# Tuning an antibody Fv against a DUF6877 protein

The target is a DUF6877 domain-containing protein from Carnobacteriaceae.

Target sequence: MSYEKEIVKALENVPNDIALPVLMDINMRITGWIAGGGNPNDDYIKQQVRYAKNIGQKYGQQKKPLTAGKQSQ

Starting Fv, with heavy (H:) and light (L:) chains each numbered sequentially: VH: EVQLQESGPSLVKPSQTLSLTCSVTGDSITSGYWNWIRKFPGNKLEYMGYILLRTFTYYNPSLESRISITRDTSKNQYYLQLNSVTTEDTATYFCARMTFSSELLYWGQGTTLTVSS VL: QAVVTQESALTTSPGETVTLTCRSSTGAVADGYSANWVQEKPDHLFTGLIGGISNRIPGVPARFSGSLIGDKAALTITGAQTEDEAIYFCALIHATGTVFGGGTKLTVL

Structure prediction before any mutation:
Amino acid sequence: MSYEKEIVKALENVPNDIALPVLMDINMRITGWIAGGGNPNDDYIKQQVRYAKNIGQKYGQQKKPLTAGKQSQ
Amino acid sequence: EVQLQESGPSLVKPSQTLSLTCSVTGDSITSGYWNWIRKFPGNKLEYMGYILLRTFTYYNPSLESRISITRDTSKNQYYLQLNSVTTEDTATYFCARMTFSSELLYWGQGTTLTVSS
Amino acid sequence: QAVVTQESALTTSPGETVTLTCRSSTGAVADGYSANWVQEKPDHLFTGLIGGISNRIPGVPARFSGSLIGDKAALTITGAQTEDEAIYFCALIHATGTVFGGGTKLTVL
Repeated sequence: MSYEKEIVKALENVPNDIALPVLMDINMRITGWIAGGGNPNDDYIKQQVRYAKNIGQKYGQQKKPLTAGKQSQ
Repeated sequence: EVQLQESGPSLVKPSQTLSLTCSVTGDSITSGYWNWIRKFPGNKLEYMGYILLRTFTYYNPSLESRISITRDTSKNQYYLQLNSVTTEDTATYFCARMTFSSELLYWGQGTTLTVSS
Repeated sequence: QAVVTQESALTTSPGETVTLTCRSSTGAVADGYSANWVQEKPDHLFTGLIGGISNRIPGVPARFSGSLIGDKAALTITGAQTEDEAIYFCALIHATGTVFGGGTKLTVL
């Protein structure tokens, strides 16, 4: 799975008001890394994926069928 | 291999709304940046905007009052809507995929749209 | 608003090395922008060549390379071929804005 797909997967259940600033920050970091001569396979790119996963774990909402009442996370 | 294909009308009258579809195969539009770019007569390219994630969009400030980019993930398509067109909007319109490292990897074939009365 | 400037036309011959440049009106290209090079052939066939200043997009021939020369982005074709006759656009890409240059028409005689 590409690092882009891993980042999207990690953030898919994160509310937009958290996910979008995180994605913009990650994009700026990756863009600057590549523009500075970095490689997509570098450990720095793996750190961005791990950062996205940590955000997903902290702020992600669990998938659950609605059977009664409200869903919250 | 990711492929992008533009579709829509080739002729629109002034003051109407231009609506185009980009059909994507070989990857899901839920990852990456999905862009609209146009080329005017005389070789001028203009970046129009992108859609990212669920509903996050960026629009070129010169178009912001008139442009809308939307998607339908079940069809793996994204859309351009440009309101209140004039003859200055006559161009070839391209959809394109951009990576999270800001690389324009894949372009559609383009669709030429003429605004004329 | 930034203006991105490229040579309007260049002529080269098969086997020669040619360099196209891309300059921003707002300063050095290196500062936070991804410089992209795209090739246009007839009819409206656009192909990405270089992204992130120097990263060759997969499938692009090795004769295409990207670099910085001073405050400009550069596309170098080492050993130009007749099929390299095309229009080459530079794009300076940032998450909050993208600006294209006017394109360079490369003739290979």

All structures and effects on binding here are a model's predictions, plausible perhaps, but not measured.

## CDR-H2 and its neighbouring loops

The binder is first altered by H:L53F, at a CDR-H2 leucine that rests against target Leu20 and Leu23. Its predicted grip is thereby tightened a great deal, and this mutant becomes the current lead. H:Phe53 keeps target Leu23 and reaches Val8, Leu11 and Ala19, while H:Ser102 settles against target Thr31. The larger ring probably fills a hydrophobic patch that leucine only partly covers.

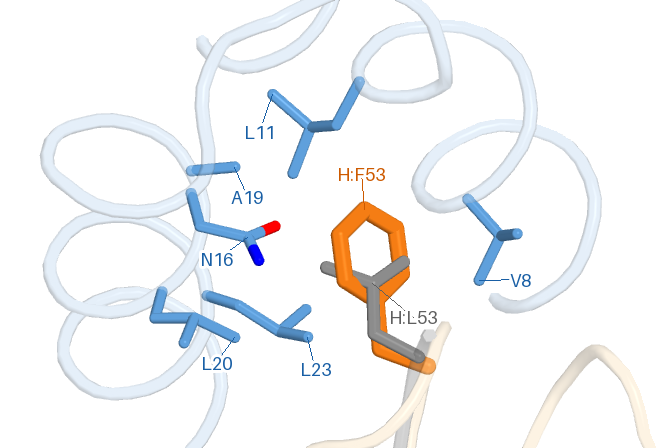
H:L53F among target Val8, Leu11, Ala19, Leu20 and Leu23, with the old side chain gray, the new one orange and target residues blue. In every panel, a dashed line is a polar contact in that particular model; the text goes by what most predictions agree on, which may be fewer bonds.

Next comes H:S31M + H:R54M + H:T99L. H:Ser31 lies against target Lys5, and H:Thr99 grazes target Glu4 and Asn27. H:Arg54 hydrogen-bonds to target Asn16 and the backbone of Leu11, Glu12 and Val14. As a result of these substitutions, predicted affinity decreases sharply, and they are dropped. The model finds no reliable binding mode. Methionine cannot supply arginine's side-chain hydrogen bonds, which is a plausible cause, though the other changes could also be responsible.

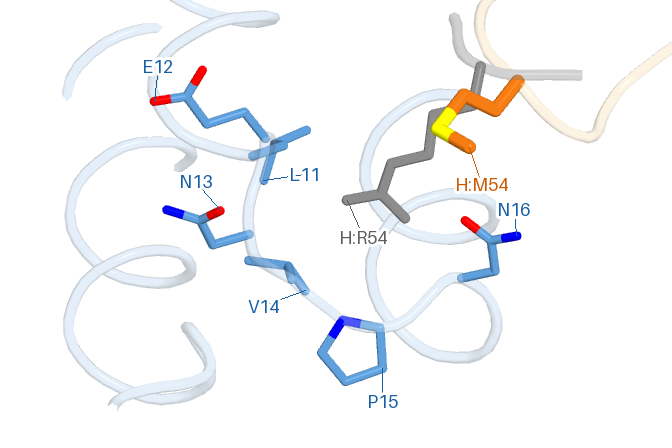
H:R54M, overlaid on the earlier pose, beside target Leu11 through Asn16.

## Around the tip of CDR-H3

H:S101A replaces a serine that sits against target Ile30 and Ile34. Carrying it, the binder is predicted to bind better than the current lead, so the substitution is kept. H:Ala101 retains only the contact with target Ile34. The likely benefit is the removal of a hydroxyl from greasy surroundings that offer it no hydrogen-bond partner.

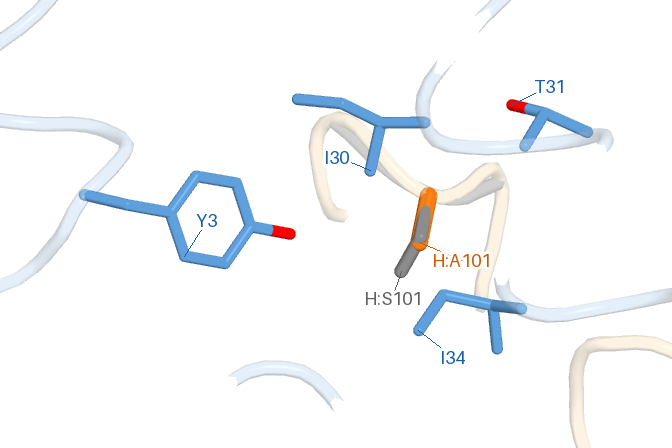
H:S101A near target Ile30, Thr31 and Ile34.

Next door, H:F100L replaces a ring touching target Glu4, Ile7, Val8 and Leu23, at a residue whose backbone hydrogen-bonds to target Glu4 and Thr31. Computed affinity roughly matches the current lead, which keeps its phenylalanine. Leucine holds on to target Glu4 and Ile7 but loses Val8 and Leu23, and its backbone bonds to Asn27 in place of Thr31. H:Ser102 also gains a hydrogen bond to target Asn27, while H:Ala101 leaves target Ile34. The rearranged polar contacts may offset the lost packing.

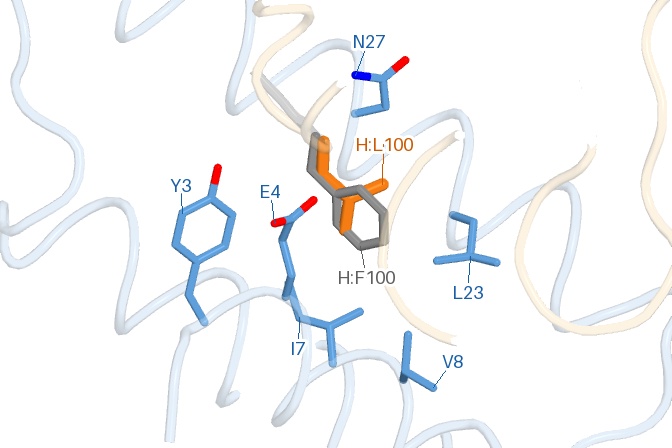
H:F100L with target Glu4, Ile7, Val8, Leu23 and Asn27.

The binder is then altered by H:S31N + H:Y33W + H:S102I. H:Ser31 touches target Glu4 and Lys5, H:Tyr33 lies against target Met24 and hydrogen-bonds to Asn27, and H:Ser102 hydrogen-bonds to target Thr31. The modelled grip is loosened severely, and the mutant is discarded. No trustworthy complex emerges. Two hydrogen-bonding hydroxyls disappear and every side chain grows, so lost bonds and crowding are both possible explanations.

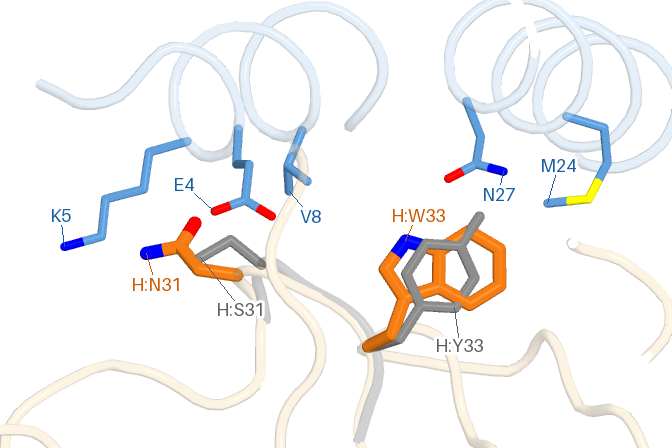
H:Y33W and H:S31N, overlaid on the earlier pose, near target Glu4, Lys5, Met24 and Asn27.

## The light-chain edge and the heavy-chain loops

In H:L52I + L:Y33I + L:G52W, the original residues make only glancing contact: H:Leu52 with target Leu23 and Met24, L:Tyr33 with target Ala35, and L:Gly52 with target Ile34 and Ala35. As a result of the changes, predicted affinity falls steeply, and the current lead stands.

Yet new contacts appear. L:Trp52 covers target Thr31, Ile34 and Ala35, H:Ile52 meets target Leu23, and H:Phe100 reaches target Tyr3, while L:Ile33 still only skims target Ala35. Meanwhile, H:Ser102 loses its packing against target Thr31, as does L:Ile53 against target Ala35. The tryptophan may be displacing better-fitting neighbours, although this mutant does not isolate it.

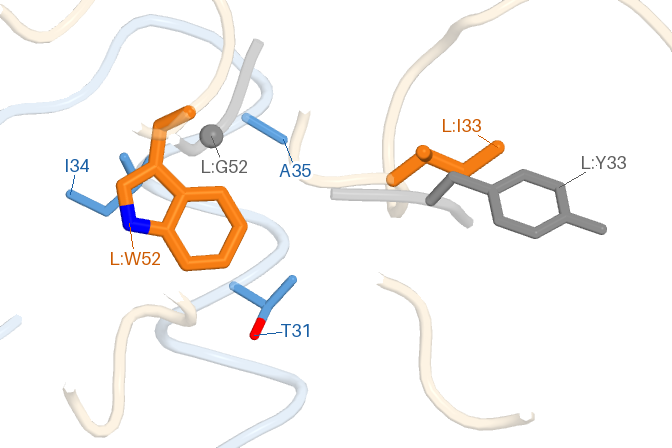
L:G52W and L:Y33I beside target Thr31, Ile34 and Ala35.

H:R54K changes the arginine that now hydrogen-bonds to target Asn16 and the backbone of Leu11 and Val14. Carrying it, the binder is expected to bind much like the current lead, and arginine stays. Lysine bonds to target Asn16 and the backbone of Glu12 and Val14, and also leans on Glu12. Backbone carbonyls near the end of a helix suit a positively charged donor, and either side chain apparently serves.

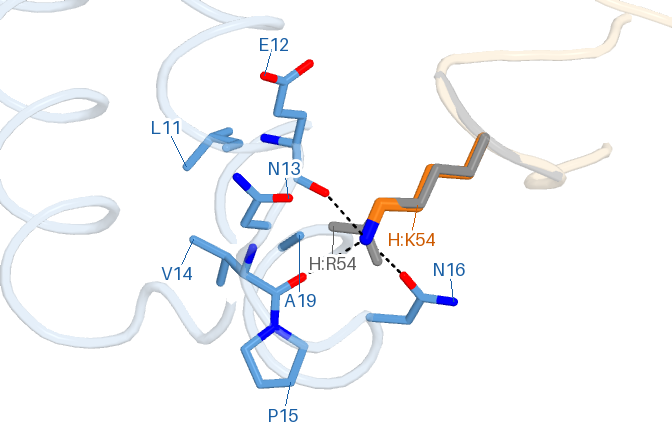
H:R54K with target Leu11, Glu12, Val14 and Asn16.

The mutant H:T99I + H:E103K + L:G52E again changes lightly engaged residues. H:Thr99 brushes target Tyr3, Glu4 and Asn27, H:Glu103 brushes target Ile34, and L:Gly52 brushes target Ile34 and Ala35. Computed affinity is far below the current lead, so none is retained. The model cannot place this Fv with confidence, and such faint contacts do not explain why. Added bulk or new charges beside a hydrophobic surface are possibilities.

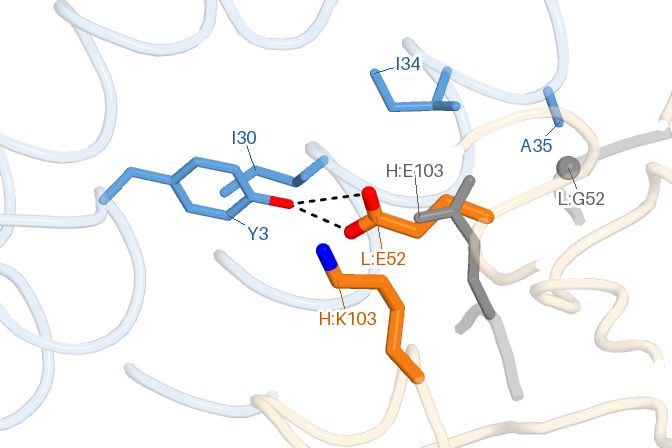
L:G52E and H:E103K near target Tyr3, Ile30, Ile34 and Ala35.

Back on the heavy chain, the binder is altered by H:F53D + H:F56K + H:M98Y. H:Phe53 contacts target Val8, Leu11, Glu12, Ala19 and Leu23, H:Phe56 covers target Asn16, Ala19, Leu20 and Leu23, and H:Met98 just reaches target Glu4. The predicted grip is greatly loosened, and the set is rejected. There is no dependable pose to inspect. Aspartate in the hydrophobic patch is a natural suspect, but the three effects cannot be separated here.

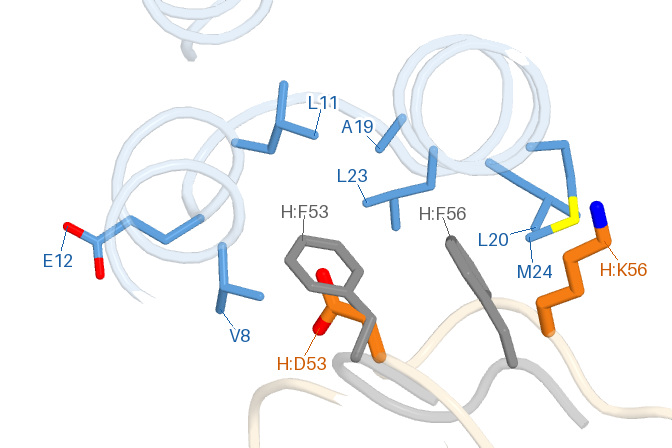
H:F56K and H:F53D, overlaid on the earlier pose, with target Val8, Leu11, Ala19, Leu20, Leu23 and Met24.

H:S31L + H:R54K + H:A101V changes the serine against target Glu4 and Lys5, the arginine bonded to target Leu11, Val14 and Asn16, and the alanine against target Ile34. As a result, modelled affinity decreases heavily, and the current lead is unchanged. Again no convincing complex forms. Since H:R54K alone is tolerated, suspicion falls on the larger side chains at H:31 and H:101, either of which may lack room.

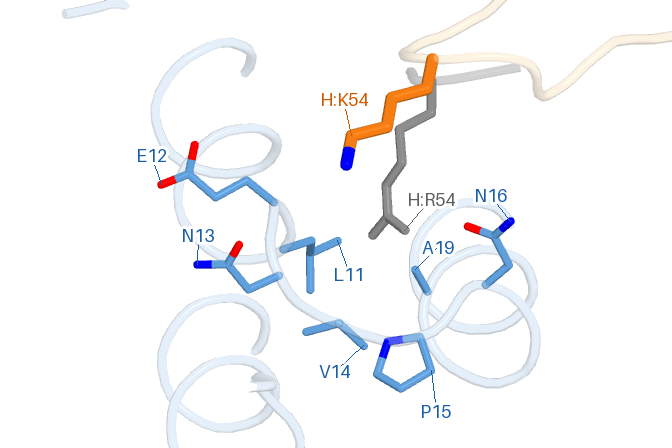
H:R54K, overlaid on the earlier pose, beside target Leu11, Glu12, Val14 and Asn16.

In H:F56K + H:T99S + L:H94D, the outgoing H:Phe56 lies across target Asn16, Ala19, Leu20 and Leu23. H:Thr99 grazes target Tyr3, Glu4 and Asn27, and L:His94 in CDR-L3 has no consistent target contact. Carrying all three substitutions, the binder is predicted to bind better, and it becomes the current lead.

H:Lys56 lies against target Leu20 and Met24, presumably using its hydrocarbon stem. H:Ser99 skims target Tyr3 and Glu4, L:Asp94 still makes no lasting contact, and H:Phe100 gains target Tyr3. The smaller serine might let CDR-H3 settle, but no single substitution can be credited. Lysine at H:56 is evidently acceptable, so it is unlikely to explain the earlier loss with H:F53D + H:F56K + H:M98Y by itself.

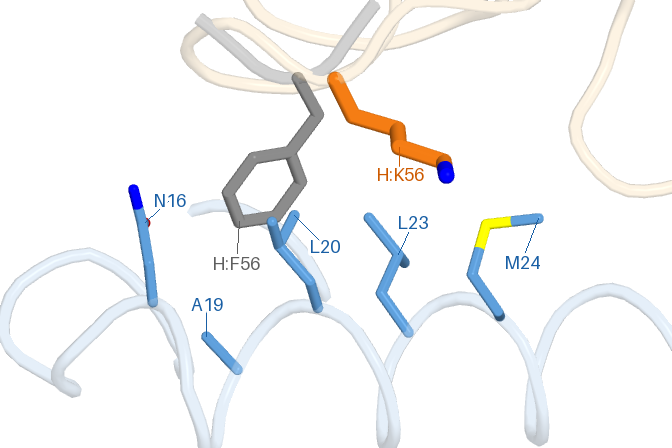
H:F56K with target Asn16, Ala19, Leu20, Leu23 and Met24.

## The margins of the interface

H:Y50K replaces a CDR-H2 tyrosine that only brushes target Met24. Computed affinity is far lower than for the current lead, and tyrosine stays. Lysine makes no stable target contact, H:Leu52 loses target Leu23, and H:Phe100 loses its packing against target Asn27. These indirect losses suggest that the tyrosine supports the surrounding loops.

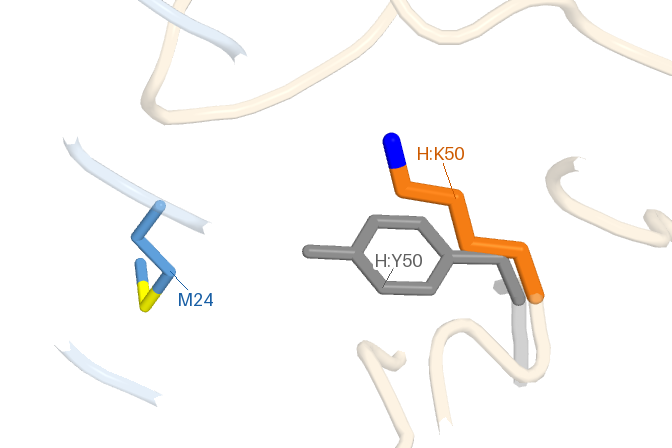
H:Y50K near target Met24.

The binder is next altered by L:S54G, at a CDR-L2 serine that grazes target Gly37. Its predicted grip is kept about as it was, and the change is not adopted. Glycine gives up that faint contact, which presumably contributes little.

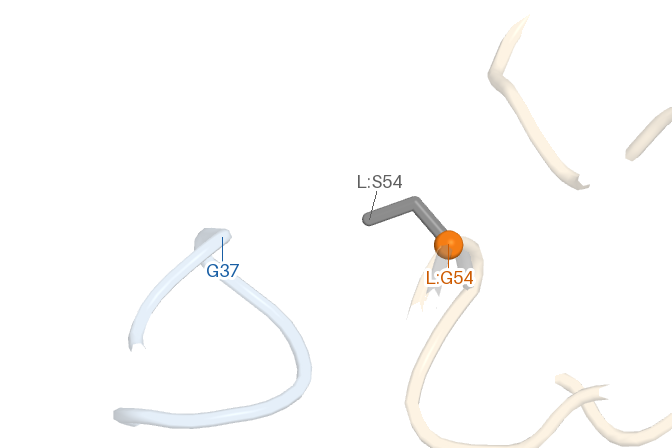
L:S54G near target Gly37.

H:M98Y alone changes the CDR-H3 methionine that just reaches target Glu4. As a result, predicted affinity decreases sharply, and methionine is retained. The model offers no credible pose. Direct contacts do not account for this, but a bulky ring may disturb the base of the loop. This substitution could also have been enough to sink the earlier mutant containing H:F53D, so the aspartate's own effect remains unknown.

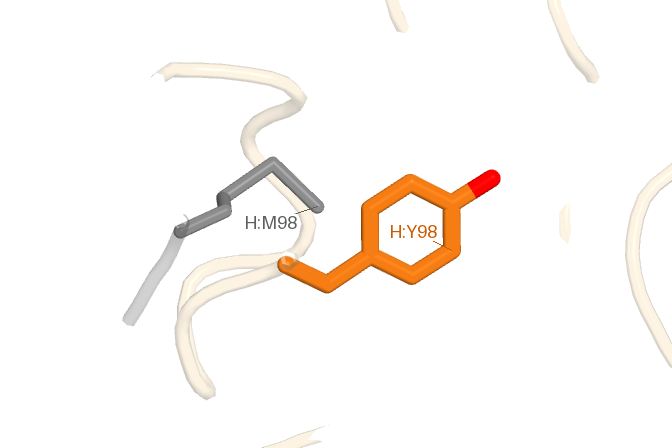
H:M98Y, with no target residue close enough to be drawn.

H:D27L replaces the CDR-H1 aspartate that forms a salt bridge with target Lys5. Carrying it, the binder is expected to bind much worse than the current lead, which keeps its aspartate. No well-defined complex is found. Leucine cannot pair with lysine's charge, so the lost salt bridge is the simplest explanation, though the loop's shape could also change.

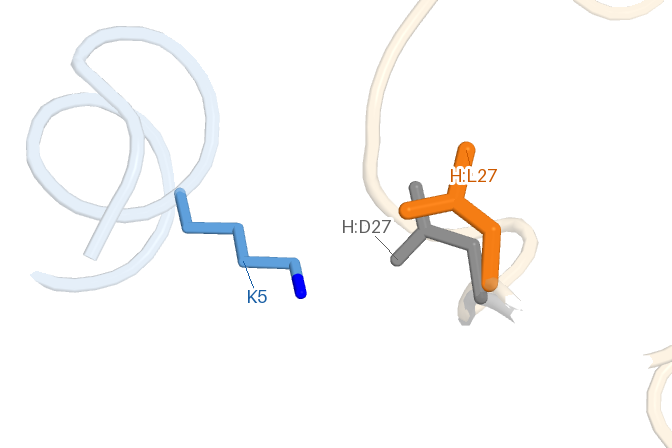
H:D27L, overlaid on the earlier pose, beside target Lys5.

H:K56M swaps out the lysine lying against target Leu20 and Met24. Computed affinity is about level with the current lead, so lysine stays. Methionine touches the same residues, which suggests that a long nonpolar stretch matters more here than the charge.

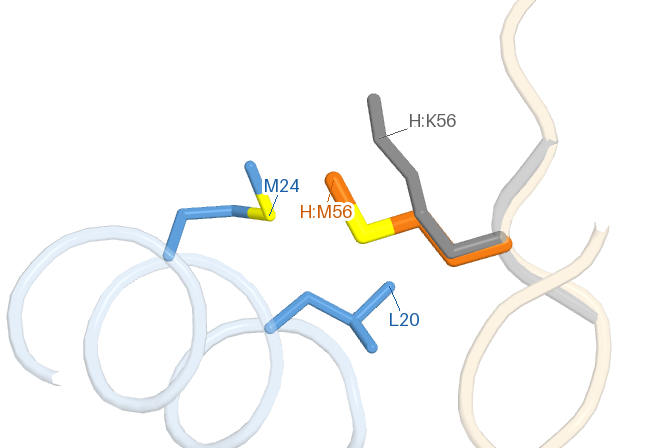
H:K56M with target Leu20 and Met24.

## What this target wants from a binder

The best design overall carries H:L53F + H:F56K + H:T99S + H:S101A + L:H94D. It is predicted to bind far better than the starting Fv, with a confidently modelled interface.

Final sequence: VH: EVQLQESGPSLVKPSQTLSLTCSVTGDSITSGYWNWIRKFPGNKLEYMGYILFRTKTYYNPSLESRISITRDTSKNQYYLQLNSVTTEDTATYFCARMSFASELLYWGQGTTLTVSS VL: QAVVTQESALTTSPGETVTLTCRSSTGAVADGYSANWVQEKPDHLFTGLIGGISNRIPGVPARFSGSLIGDKAALTITGAQTEDEAIYFCALIDATGTVFGGGTKLTVL

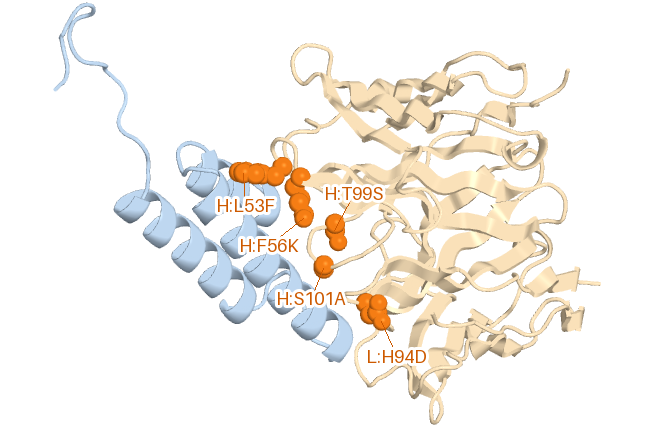
The whole final complex, with the target pale blue, the binder pale orange and side chains that differ from the start as orange spheres.

The predictions favor hydrophobic coverage of the target's helices, above all phenylalanine at H:53 against target Val8, Leu11, Ala19, Leu20 and Leu23. H:100 covers the neighbouring surface around target Glu4 and Ile7 with either phenylalanine or leucine. Alanine suits H:101 beside target Ile34, and lysine or methionine can lie along target Leu20 and Met24 from H:56.

Around that core, they favor aspartate at H:27 for target Lys5, and arginine or lysine at H:54 for target Asn16 and the nearby backbone. The final model also preserves the H:Arg97 salt bridge to target Glu4 and hydrogen bonds from H:Tyr33 to target Asn27 and H:Ser102 to target Thr31, though none of these residues is tested alone.

The predictions argue against treating lightly contacting residues as free to change: H:Y50K and H:M98Y are each very costly. Larger side chains at H:31, H:99 and L:52 also deserve caution, although they appear only in combined mutants. The favored approach is to fill the hydrophobic patch while preserving its polar anchors and the residues that seem to hold the loops in place.